# Substitutions in a nanobody designed against prefoldin subunit beta

The target is archaeal prefoldin subunit beta.

Target sequence: MDNIPPKVQNQIAQFQQLTQQIQMVTTQKIQLEAQGKELDRTVQELEKAPEDSAVFKNVGTLLVQVKDRQSLVTELKEQKETVEVRVKTLERQDKHLRERHQTLQSQITQALQGGSAKASDEDSN

Starting nanobody (both chains numbered sequentially): EVQLVESGGGLVQPGGSLRLSCAASGGTIFNGLTGWFRQAPGKEREFVAAINVPALFIAYADSVKGRFTISADNSKNTAYLQMNSLKPEDTAVYYCAKLNRRFHYDWGQGTLVTVSS

All structures and binding outcomes described here are computed predictions, not measurements.

## Trial 1: L33Y+L56I

In the starting nanobody, L33 in CDR1 rests against target I12, and L56 in CDR2 against target T19. The pair of substitutions is predicted to impair binding severely, leaving no reliable pose. A bulky, polar tyrosine may fit poorly at 33, but its effect cannot be separated from that of L56I.

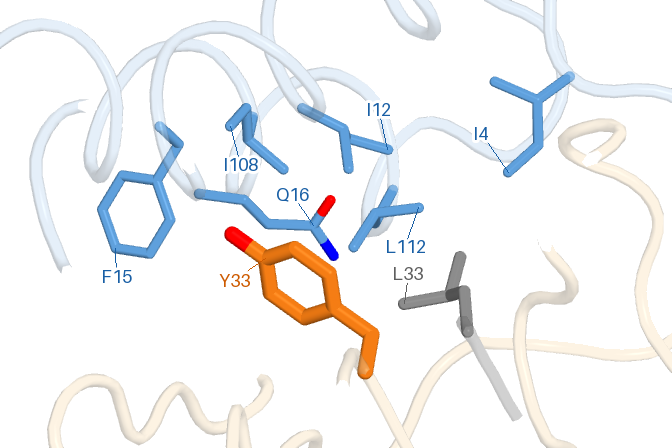
L33Y near target I12, F15 and L112, with the old side chain in gray, the new one in orange and target residues in blue. In every panel, a dashed line is a polar contact in that particular model; some don't hold up in repeat predictions, and the text doesn't count them.

## Trial 2: F103W

F103 in CDR3 lies against target Q9. Tryptophan is predicted to improve binding, and the variant becomes the incumbent. W103 contacts target I4, Q9 and I12, hydrogen-bonds to Q9, and forms a backbone-to-backbone hydrogen bond with I4. The indole probably suits this mixed surface because it offers both a broad nonpolar face and a hydrogen-bond donor.

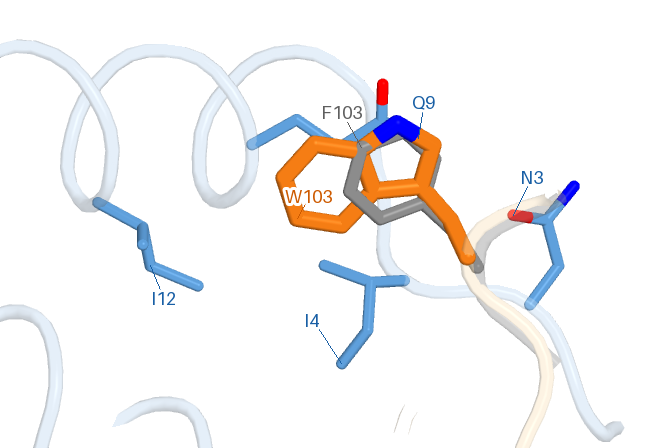
F103W beside target I4, Q9 and I12, with the old binder laid onto the new pose.

## Trial 3: L56Y+F57K

L56 touches target T19, while its CDR2 neighbor F57 sits among target F15, Q105, I108 and L112. The variant scores far below the incumbent and cannot be placed with confidence. The likelier cause is a charged lysine replacing the ring in a largely hydrophobic site, although L56Y may contribute.

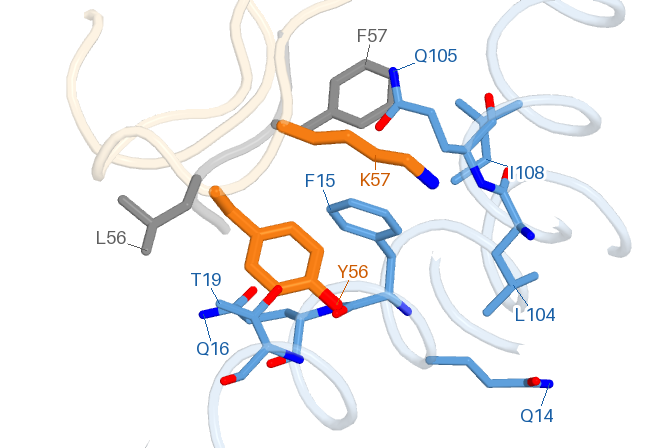
L56Y+F57K near target F15, T19, Q105 and I108, with the variant laid onto the earlier pose.

## Trial 4: L56W+H104K

L56 contacts target T19, and H104 in CDR3 contacts target D2 and N3. This combination is predicted to bind more tightly and becomes the incumbent. W56 reaches beyond T19 to target I22 and Q23, while K104 lies against target M1. Wider coverage of the helix is a plausible explanation, but either substitution could be responsible.

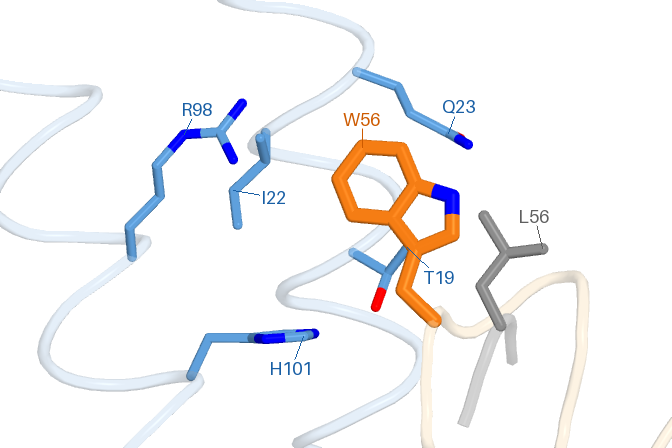
L56W beside target T19, I22 and Q23.

## Trial 5: W56F+F57I

W56 covers target T19, I22 and Q23, and F57 lies against target F15, Q105 and I108. Changing both is predicted to be very harmful, and no dependable pose emerges. Both replacements are hydrophobic but smaller, which suggests that size and shape matter at one or both positions.

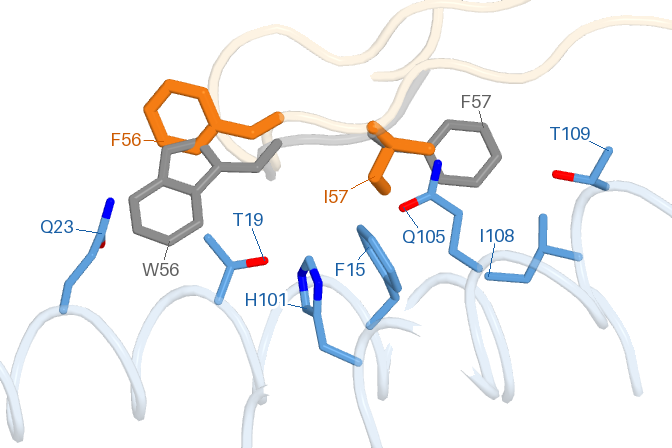
W56F+F57I near target F15, T19, Q23 and I108, with the variant laid onto the earlier pose.

## Trial 6: I58T

I58 in CDR2 hydrogen-bonds to target Q105 through its backbone. With threonine, the design underperforms the incumbent in silico by a wide margin. The bond persists, so the contacts do not explain the loss. A nonpolar side chain may be needed to support the nanobody's own structure.

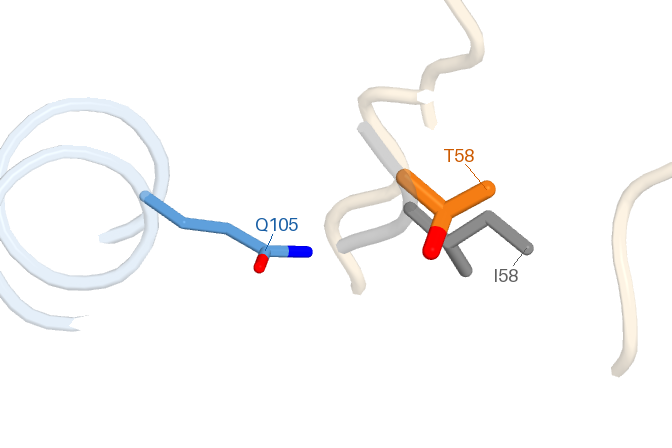
I58T beside target Q105.

## Trial 7: L99W+K104R

In CDR3, L99 rests on target I4 and K104 on target M1. The variant is predicted to bind much more weakly. W99 contacts target I4 and Q9, but R104 only grazes target M1, D2 and N3, and the nanobody's W103 loses its backbone bond to I4. The larger side chains may disturb how the loop meets the target's N-terminus.

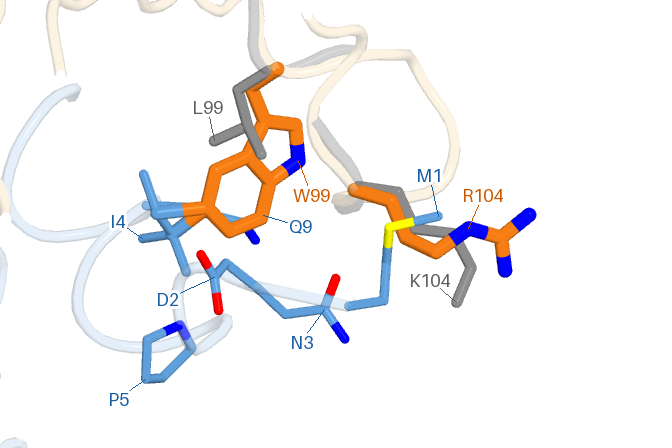
L99W+K104R near target M1, D2, I4 and Q9, with the old binder laid onto the new pose.

## Trial 8: P54A+A59G

In CDR2, P54 is in marginal contact with target T19 and Q23, and A59 sits against target T109. The pair is predicted to be helpful, giving a new incumbent that retains W56, W103 and K104. A54 remains peripheral and G59 only brushes T109. Elsewhere, the nanobody's W103 gains packing against target I4, while F57 loses it against target L112. These contacts offer no clear explanation, though added backbone freedom may let CDR2 settle better.

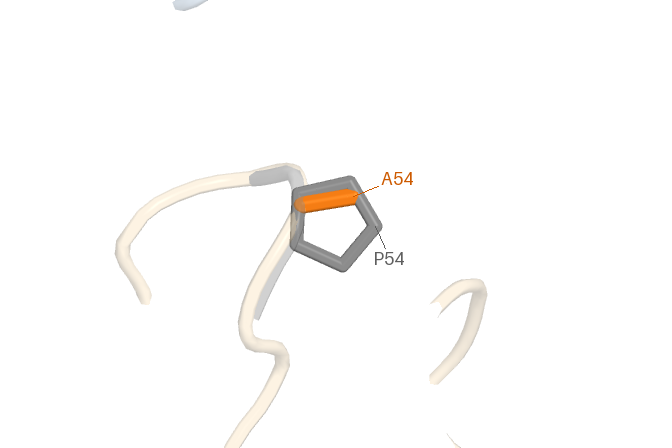
P54A, with no target residue close enough to be drawn.

## Trial 9: W56I

The nanobody's W56 spans target T19, I22 and Q23. Isoleucine is predicted to impair binding. I56 keeps T19 but no longer reaches I22 or Q23. This single substitution supports the inference that tryptophan's reach along the helix is useful.

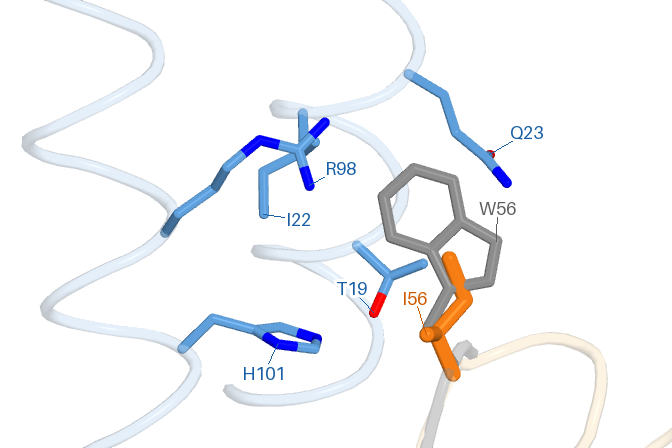
W56I near target T19, I22 and Q23.

## Trial 10: A50P

A50, at the start of CDR2, makes only slight contact with target L112. The proline variant scores far below the incumbent and yields no trustworthy pose. Proline removes a backbone NH and restricts the chain's geometry, so it probably distorts the strand leading into the loop.

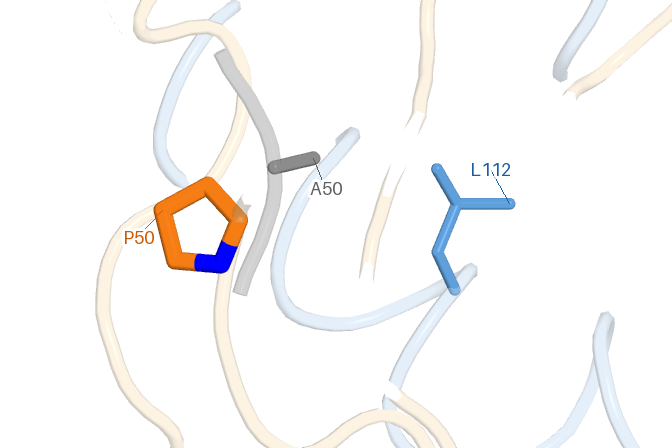
A50P near target L112.

## Trial 11: N52I+I58V

In CDR2, N52 grazes target Q16, and the backbone of I58 bonds to target Q105. The pair is predicted to be harmless but no improvement, so the incumbent stays. I52 lightly touches target I12 and Q16, V58 keeps the Q105 bond, and the nanobody's N31 gains a backbone hydrogen bond to Q16. Valine resembles threonine in shape, so the contrast with trial 6 points to polarity as the problem at 58, although N52I could mask a cost.

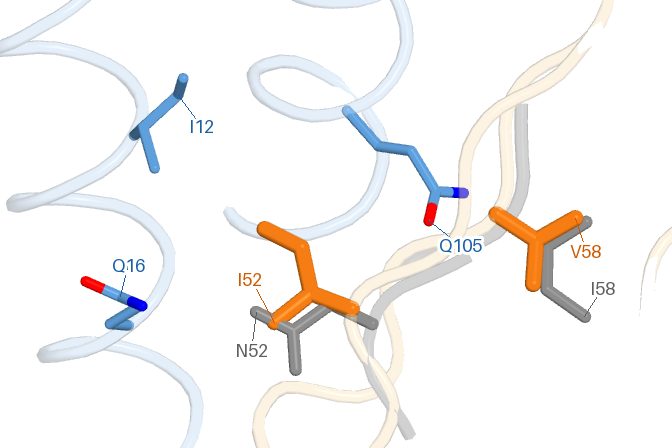
N52I+I58V near target I12, Q16 and Q105.

## Trial 12: N52V+Y105V

N52 lies at the edge of target Q16, and Y105 in CDR3 rests against target I4. Together the substitutions are predicted to impair binding greatly. V52 remains marginal, whereas V105 contacts target D2 and forms a backbone-to-backbone hydrogen bond with it. Neither V105 nor the nanobody's W103 now packs against I4, and this lost hydrophobic cover may outweigh the new bond.

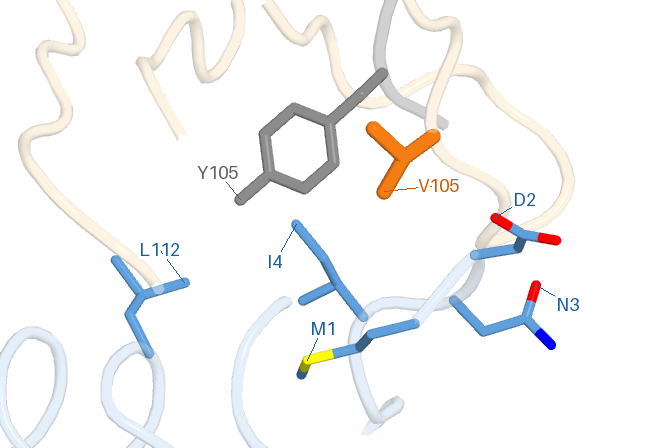
Y105V near target D2, N3 and I4.

## Trial 13: L99G+Y105H

The nanobody's L99 and Y105 both contact target I4. The variant is predicted to bind more weakly. G99 scarcely reaches I4, H105 has no stable contact, and the pose shifts. New contacts join nanobody L33 to target I12 and F57 to target L112, and the A54 backbone bonds to target Q16. However, nanobody A55 loses its packing against target F15 and its backbone bonds to target T19 and H101. Loosening the hold on I4 may therefore unsettle CDR2 as well.

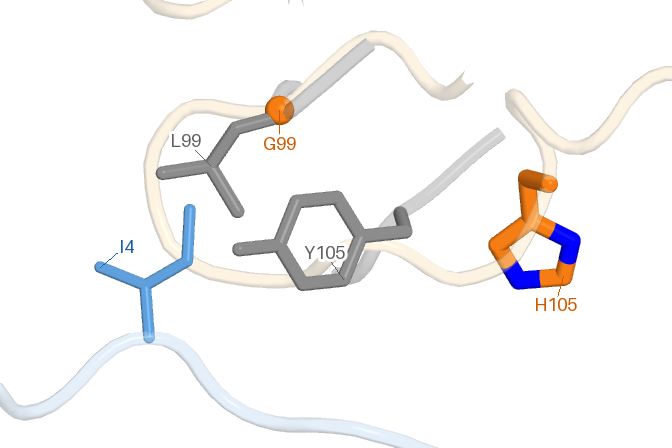
L99G+Y105H near target I4, with the old binder laid onto the new pose.

## Trial 14: L33I

In the incumbent, L33 contacts target L112. The isoleucine variant scores about level with it and is not carried forward. I33 contacts target I12 instead, apparently trading one aliphatic partner for an equivalent one.

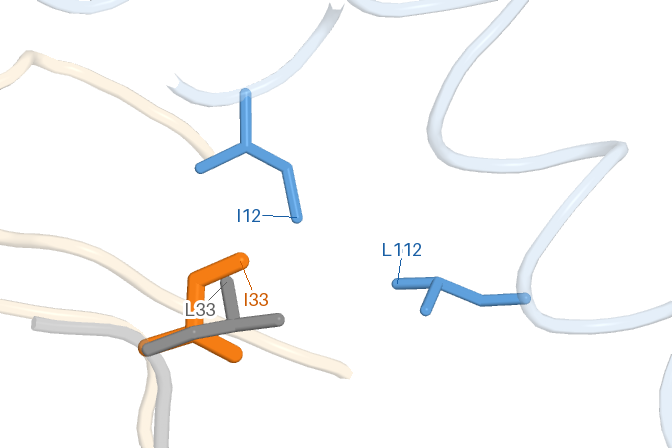
L33I near target I12 and L112.

## Trial 15: A50M+G59S

In CDR2, A50 and G59 lightly touch target L112 and T109, respectively. This variant underperforms the incumbent in silico. M50 stays marginal, while S59 packs against T109 and hydrogen-bonds to it. Nanobody L33 and K104 gain contacts with target I12 and N3, respectively, but A55 loses its backbone bond to target H101. The added bulk may displace CDR2 enough to outweigh these gains.

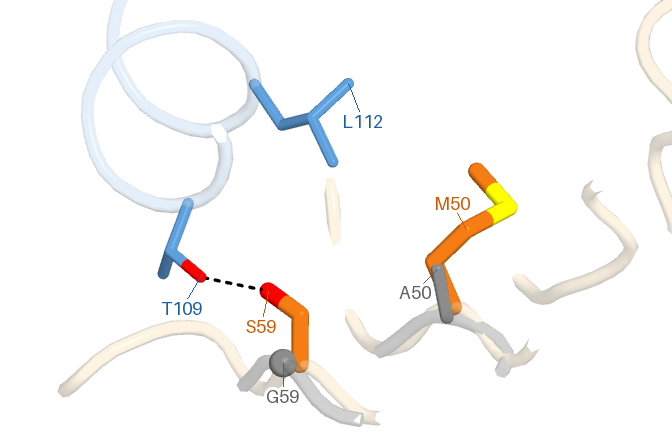
A50M+G59S near target T109 and L112.

## Final design and what the predictions favor

The best design is that of trial 8, carrying P54A+L56W+A59G+F103W+H104K. It scores far above the starting nanobody and has a confidently modelled interface.

Final sequence: EVQLVESGGGLVQPGGSLRLSCAASGGTIFNGLTGWFRQAPGKEREFVAAINVAAWFIGYADSVKGRFTISADNSKNTAYLQMNSLKPEDTAVYYCAKLNRRWKYDWGQGTLVTVSS

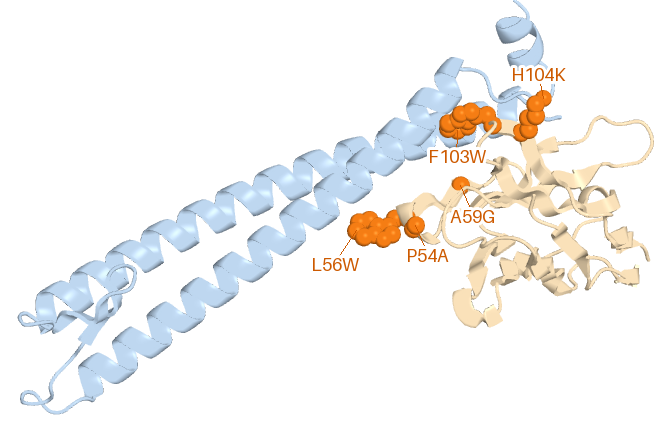
The final complex, with the target in pale blue, the binder in pale orange and side chains that differ from the start as orange spheres.

The predictions favor large aromatic side chains against the target's helices. The clearest cases are tryptophan at nanobody position 103, facing target I4, Q9 and I12, and at 56, spanning target T19, I22 and Q23. F57, against target F15, Q105 and I108, and the L99 and Y105 pair around target I4 also appear important, although none is changed alone.

Backbone hydrogen bonds tie nanobody A55 to target T19 and H101, I58 to target Q105, and D62 to target Q113. Framework residues F47 and A61 add packing in the region of target L112 and Q113, but are untested. The predictions support leucine or isoleucine at nanobody position 33 and a nonpolar side chain at 58. Small residues at 54 and 59 are favored as a pair, and lysine at 104 is supported only in combination with W56.

The predictions argue against proline at 50, threonine at 58, smaller side chains at 56 and, less certainly, loss of the ring at 57 or of the packing around target I4. An added contact or hydrogen bond is not reliably helpful when established ones are lost with it.